# Editing a minibinder against a rhodanese-related sulfurtransferase

The target is a rhodanese-related sulfurtransferase from Gynuella sunshinyii.

Target sequence: MADANYLKNQDFPEHCKQPEWQHYCQLNGLYRIQESAMHPTFKTMPASELTDHLTDPNLLLLDCRKAKDYQAGHIDGAMNSHDRLVESLIRKGDKSRKIIIYCYHGHSSEHLAELFSGFGFSNVYSVEGGYEAWSRCTAV

Starting binder sequence: MSEEELIEILEEIVEIFIRFIIKERMKAIRNDDSDEALKKVREKQIALREIFREILEEIFKKAKKKKQ

Predicted starting complex, target first:
Amino acid sequence: MADANYLKNQDFPEHCKQPEWQHYCQLNGLYRIQESAMHPTFKTMPASELTDHLTDPNLLLLDCRKAKDYQAGHIDGAMNSHDRLVESLIRKGDKSRKIIIYCYHGHSSEHLAELFSGFGFSNVYSVEGGYEAWSRCTAV
Amino acid sequence: MSEEELIEILEEIVEIFIRFIIKERMKAIRNDDSDEALKKVREKQIALREIFREILEEIFKKAKKKKQ
């Protein structure tokens, strides 16, 4: 599939690179969110590998299930990816920080990973099979 | 209205736009919407970007005219 020469190769990216306007285009990731939306760079990770990462103090583990299910039980150390947290990470967060995202079955977490990747996050993973797969890996 | 005030207003509009996009995509993600529904949200994002592109181009044109 052709990349469509991403937004960076079109006039819009060119205008944003000029010194007097670069601040506006990069202030909130506007340029990068639209440029990256066509080519997400997130990866997937098997649920069986997740436990090895849970001891990393710099890991950001996100549970993108509904708040009720998160409160009923979640992977230790996970934060619920509510709107305010996601917005804060996108606006102010370290784009190189390792982010691992899980949902119920591994579908919705890929879309949240794509959103982060579109804002320039370079180290984002979605957990294959979600919380269900992880629960089976850690059962018994 | 000064140029600095216009710039501040534009930044506020950009902030509102980005917040709106994030909320729309998060809502689709939380509802476990189909891939087709999520593509439609992404299409809205692209359309809004084209509007902001036009706005930025008008600002650049006016800035160049002032320097001539």

Nothing here is measured: every structure and every effect on binding is a computed prediction.

## Design 1: I7E + R49N

In the binder's first helix, I7 rests against target Y24; in its second, R49 hydrogen-bonds to target Q34. The predicted verdict is neutral for binding, so the starting design stays.

E7 still lies against Y24, while N49 leaves Q34 for target Y31. Neither original side chain seems essential at this stage.

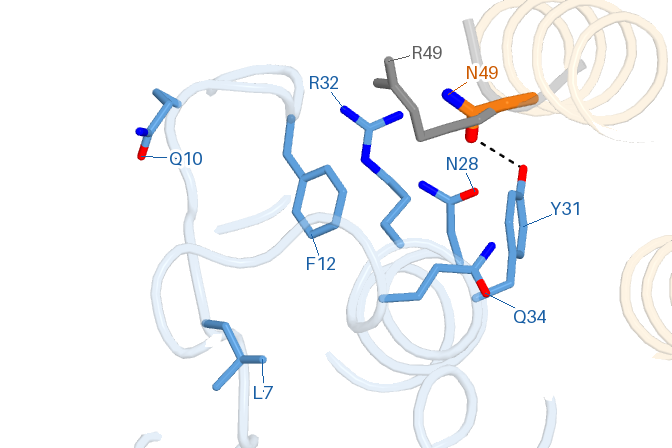
R49N near target Y31, R32 and Q34, with the old side chain gray, the new one orange and target residues blue. Here and below, any dashes link polar atoms that lie close in one sampled model; some don't hold up in repeat predictions, and the text doesn't count them.

## Design 2: R25Y

Binder R25, in the first helix, forms a salt bridge with target E114 and leans on target L115. If R25Y is tested, it is expected to come out ahead of the starting design, and the edit is carried forward.

Y25 keeps both partners, now hydrogen-bonding to E114, and binder R42 also settles against that glutamate. Tyrosine probably suits this mixed surface by offering a ring to the leucine and a hydroxyl to the acid.

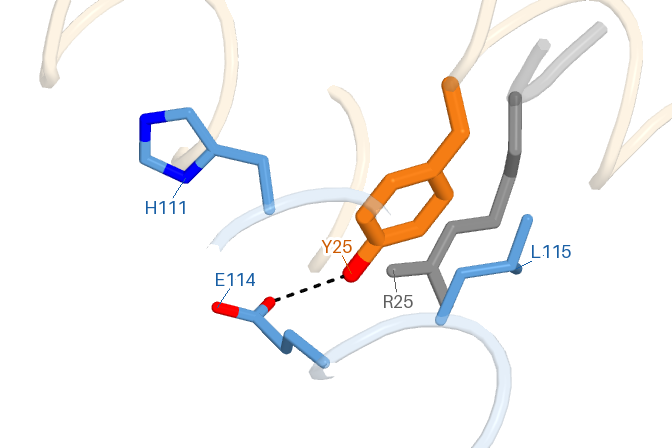
R25Y beside target H111, E114 and L115.

## Design 3: I22F + R42H

Binder I22, in the first helix, touches target E87 and I90; R42, in the second, pairs its charge with target E114. With these edits, predicted binding comes out far weaker than for the best design so far, and both are dropped.

The binder cannot be placed reliably, so there are no new contacts to read. Phenylalanine may crowd position 22, and the shorter, mostly uncharged histidine may lose the salt bridge.

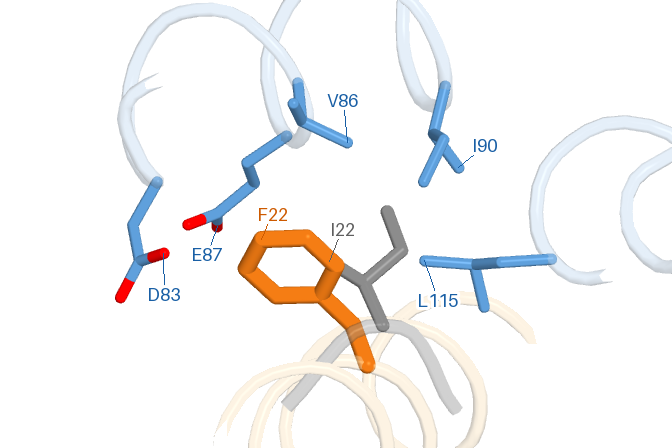
I22F among target V86, E87, I90 and L115.

## Design 4: L10D + E11D + I46E

In the binder's first helix, L10 lies against target Y24. Neither its neighbor E11 nor second-helix I46 has a consistent target partner. The predicted binding outlook is strongly negative, and the edits are discarded.

No dependable binding arrangement emerges. Turning two hydrophobic residues into acids could disrupt packing, and aspartate is a poor helix former, but the edits cannot be judged separately.

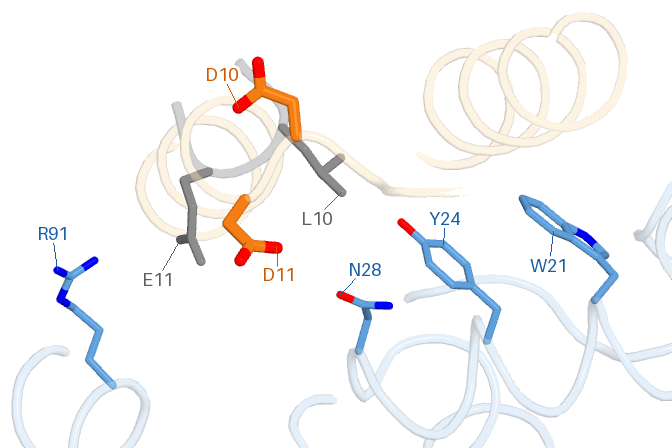
L10D and E11D with target W21, Y24, N28 and R91.

## Design 5: E50A

E50, in the binder's second helix, makes no lasting contact with the target. E50A gives a binder predicted to be on par with the best design so far, and it is not adopted.

A50 also stays out of contact, which probably explains the tolerance. Binder L56 and E57 pick up target Y24 and L7, respectively, without evident benefit.

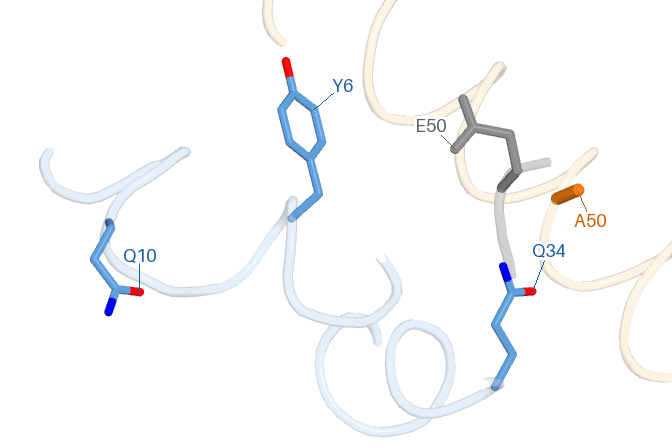
E50A with target Y6, Q10 and Q34.

## Design 6: L38R + R53I + F60K

Along the binder's second helix, L38 touches target H111, R53 has no regular partner, and F60 nestles against target F12 and W21. For binding to the target, the combination is predicted to be harmful, so it is set aside.

The binder changes position. R38 hydrogen-bonds to H111 and forms a salt bridge with target E114, but I53 only grazes target Y31, and K60 only grazes target L7. Losing the aromatic packing at position 60 may outweigh the new polar contacts.

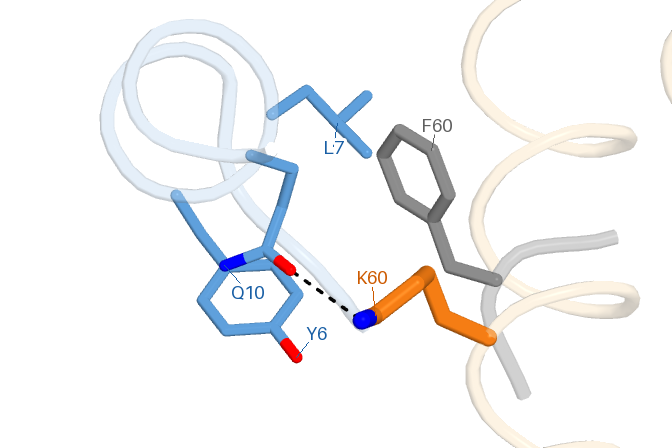
F60K near target Y6, L7 and Q10, with the old binder overlaid on the new pose.

## Design 7: I59L

Binder I59, late in the second helix, just brushes target W21. The computed verdict on I59L is neutral for binding, and isoleucine stays.

L59 sits more fully against W21, and binder L56 gains target W21 and Y24. The swap preserves size and hydrophobicity, and the added contacts apparently bring no net advantage.

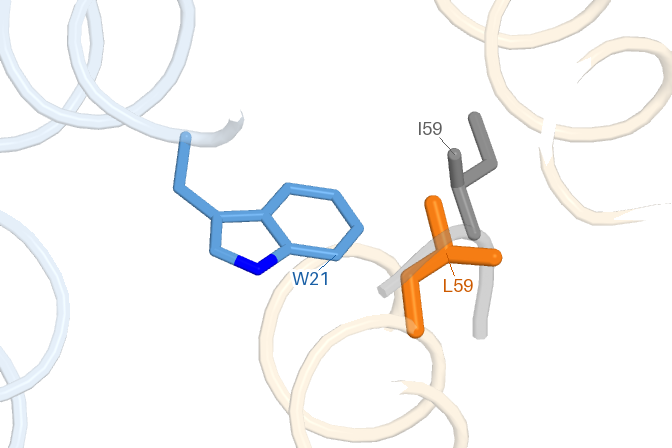
I59L beside target W21.

## Design 8: E3Y + I29V

These edits lie at opposite ends of the binder's first helix: E3 skims target E20, and I29 rests on target H111 and L112. If the pair is tested, it is expected to come out ahead of the best design so far. Both edits join R25Y.

The binder resettles, with Y3 hydrogen-bonding to the backbone of E20. V29 keeps H111 and L112, reaches target C64 and makes a backbone hydrogen bond to target S108. Binder L10 gains target L27, and binder D33 makes a backbone hydrogen bond to H111. The smaller valine may let the helix end sit closer, though Y3 could also drive the gain.

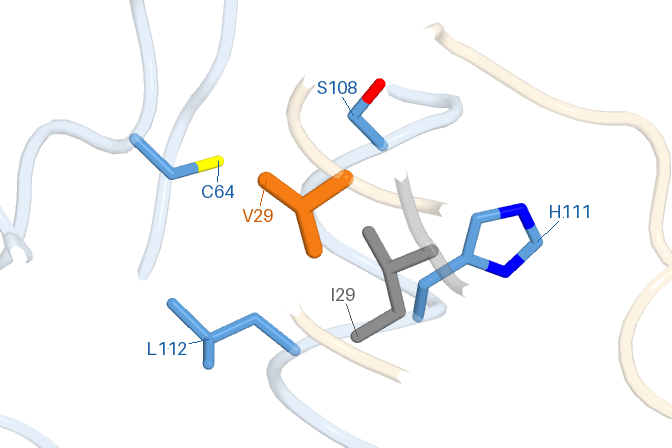
I29V among target C64, S108, H111 and L112.

## Design 9: I51E + E54K + F60M

In the binder's second helix, I51 and E54 have no persistent target contacts, while F60 lies on target W21. With these edits, modelled binding comes out weaker than for the best design so far, and none is kept.

The binder moves, yet M60 retains W21 and binder F17 gains target L30. The contacts do not explain the loss. Removing the aromatic ring might matter, or E51 might disturb the binder's own packing.

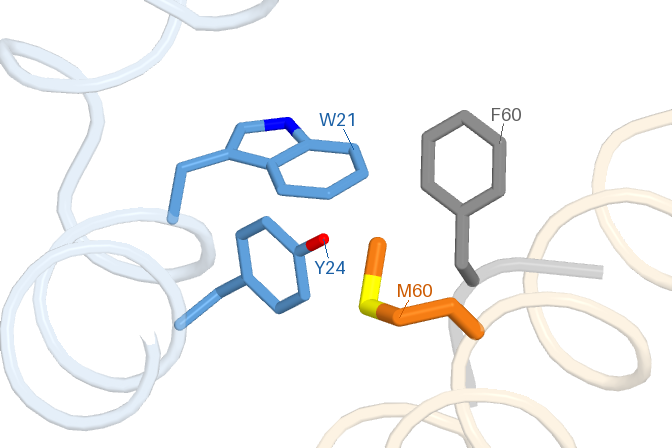
F60M near target W21 and Y24, with the old binder overlaid on the new pose.

## Design 10: I22V + D33A + A37K

Binder I22 touches target E87 and I90, loop residue D33 makes a backbone hydrogen bond to target H111, and second-helix A37 has no stable partner. The predicted binding outlook is positive, and all three edits are carried forward.

V22 lies against target V86 and E87, while binder I18 takes over I90. A33 keeps the backbone bond, and K37 remains unengaged. Like-charge approaches also disappear, between binder R19 and target R91 and between binder D35 and target E114. A better fit and less repulsion are plausible reasons, but no single edit can take the credit.

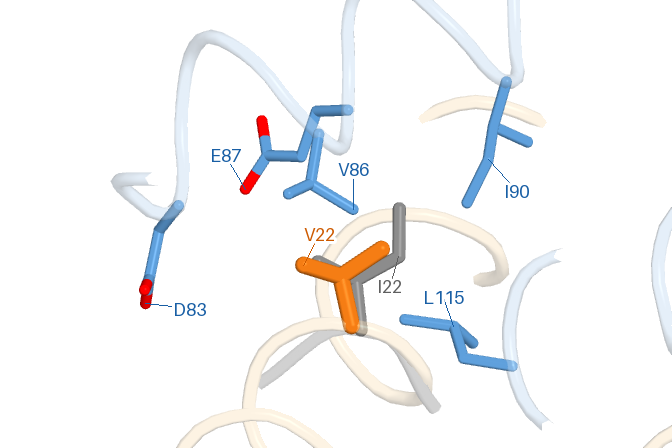
I22V among target V86, E87 and I90.

## Design 11: E11D

Binder E11 now rests against target H23 and hydrogen-bonds to it. The predicted verdict on E11D is strongly destabilizing for binding, so glutamate stays.

D11 bonds to target Y24 instead, and the binder shifts. Binder I7 loses H23, F17 loses target F119, and V14 trades target L27 for N28. In this sequence, shortening the acid by one carbon may pull the first helix out of its favored alignment.

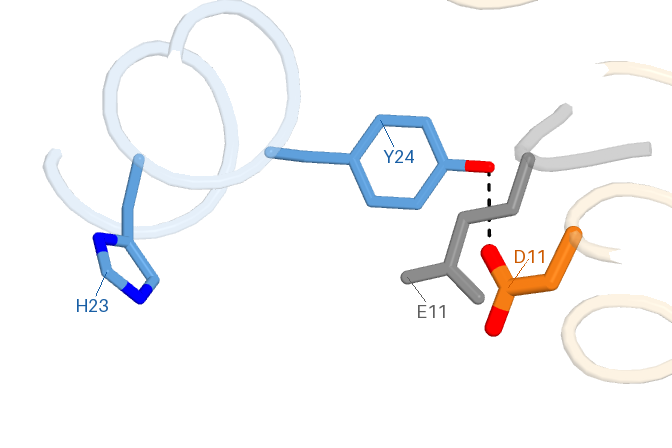
E11D beside target H23 and Y24.

## Design 12: V22R + I46Y + R49T

Binder V22 touches target V86 and E87, and I46 touches target M38. Binder R49 lies against target A37 and hydrogen-bonds to the target backbone at L30 and G118. These edits give a binder predicted to be far poorer than the best design so far, and they are rejected.

The complex is too uncertain to assign contacts. Arginine and tyrosine may be too bulky for their sites, and threonine probably cannot reach the backbone groups that R49 holds.

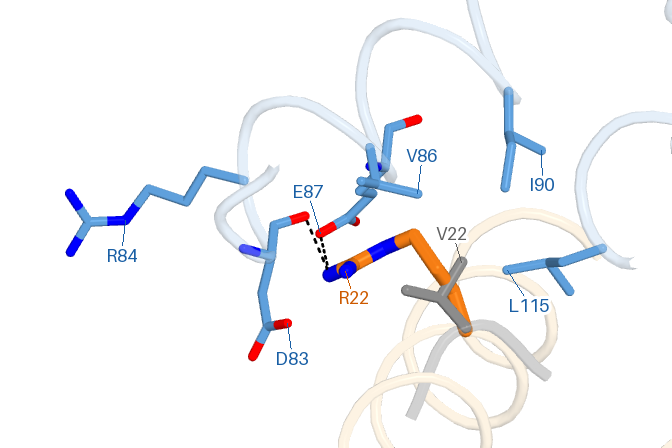
V22R among target D83, V86, E87 and I90.

## Design 13: M26T + F52Q + K67D

In the binder's first helix, M26 rests on target D83. In the second, F52 has no regular target contact and K67 lightly touches target E20. For binding to the target, this set is predicted to be very harmful, and it is dropped.

T26 hydrogen-bonds to D83, Q52 meets target L30, and D67 has no steady partner. The binder is displaced, losing the bond from E11 to target H23 and the packing of V14 on target L27. Replacing two large hydrophobic residues with polar ones may unsettle both the interface and the helix pair.

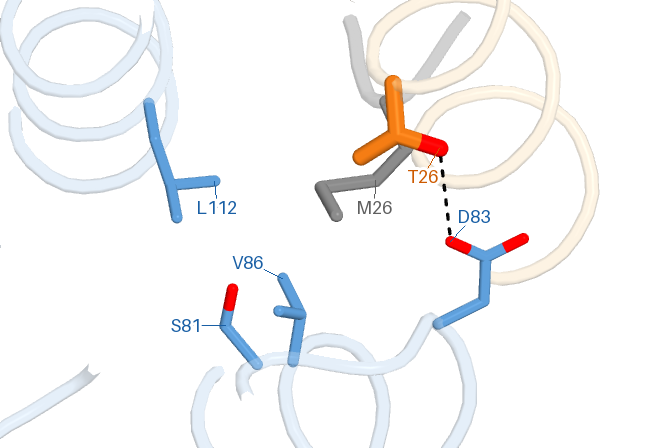
M26T near target S81, D83, V86 and L112.

## Design 14: L56I + E57L

In the binder's second helix, L56 sits against target Y31 and E57 brushes target Y24. If this pair is tested, it is expected to fall behind the best design so far, so it is not kept.

I56 meets target F12, L27 and N28, and L57 also meets F12. In the binder's loop, however, D32 and A33 lose their hydrogen bonds to target S108 and H111. New packing at one end seems to come at the expense of the other.

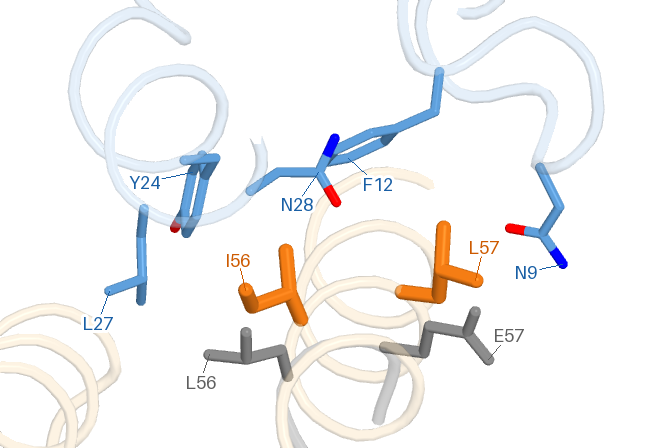
L56I and E57L near target F12, Y24, L27 and N28, with the old binder overlaid on the new pose.

## Design 15: I7K + I46L

Binder I7 touches target H23, and I46 touches target M38. With these edits, predicted binding comes out about equal to that of the best design so far, which is retained.

K7 only skims target Y24, and L46 makes glancing contact with target Q34 and M38. Since the looser packing carries no clear cost, these positions are probably secondary.

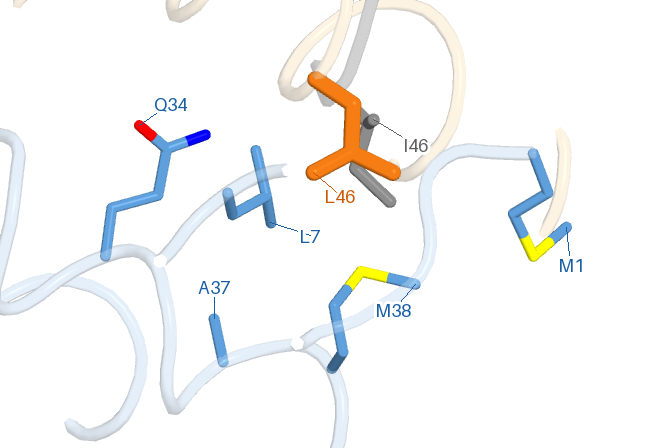
I46L near target Q34, A37 and M38.

## Design 16: E11D + D35R + F60M

Binder E11 hydrogen-bonds to target H23. In the second helix, D35 hydrogen-bonds to target H107 and F60 lies against target W21 and Y24. The predicted binding outlook is neutral, and the edits are not adopted.

D11 again switches to Y24, R35 has no lasting partner, and M60 touches target H15 and W21. Although E11D alone is predicted to be very damaging, here binder V14 and F17 keep their partners. The accompanying edits may compensate, though the contacts do not show how.

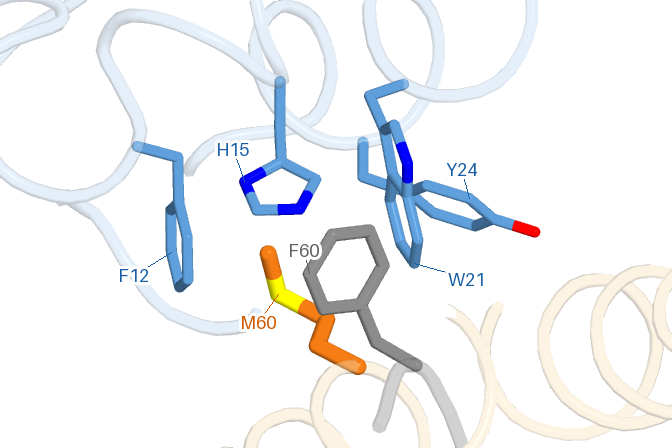
F60M among target F12, H15, W21 and Y24.

## The final design: E3Y + I22V + R25Y + I29V + D33A + A37K

Design 10 is the best overall. It is predicted to bind far better than the starting design, and its interface is modelled with confidence.

Final binder sequence: MSYEELIEILEEIVEIFIRFIVKEYMKAVRNDASDEKLKKVREKQIALREIFREILEEIFKKAKKKKQ

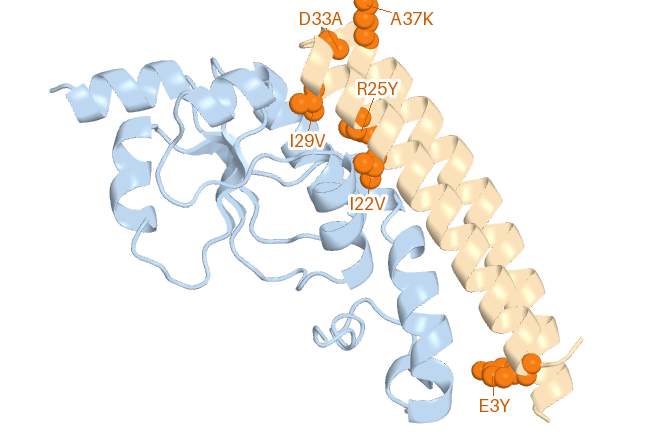
The whole final complex, with the target pale blue, the binder pale orange and side chains that differ from the start as orange spheres.

## What this target wants from a binder

The predictions favor a first helix with a largely hydrophobic face: binder L10, V14, F17, I18 and I21 cover target L27, Y31, I90 and F119. The clearest single preference is tyrosine over arginine at binder position 25, against target E114 and L115. Compact valines at 22 and 29 also appear suitable, although each arrives with other edits.

Polar contacts surround this face. Binder E15, R30 and R42 complement the charges of target R91, D83 and E114, respectively. The binder's loop hydrogen-bonds to target H107, S108 and H111, and its long R49 reaches the target backbone. Glutamate at binder position 11, facing target H23, and phenylalanine at 60, facing target W21 and Y24, are the safer choices, though one combination tolerates replacing both.

The predictions disfavor E11D alone, along with combinations that put bulky residues at 22, charge at 10 or 60, histidine at 42, or polar residues at 26 and 52. Binder positions 7, 50 and 59 tolerate the substitutions tried. Extra contacts are not enough in themselves: the predictions favor keeping the first helix seated and the loop's hydrogen bonds intact.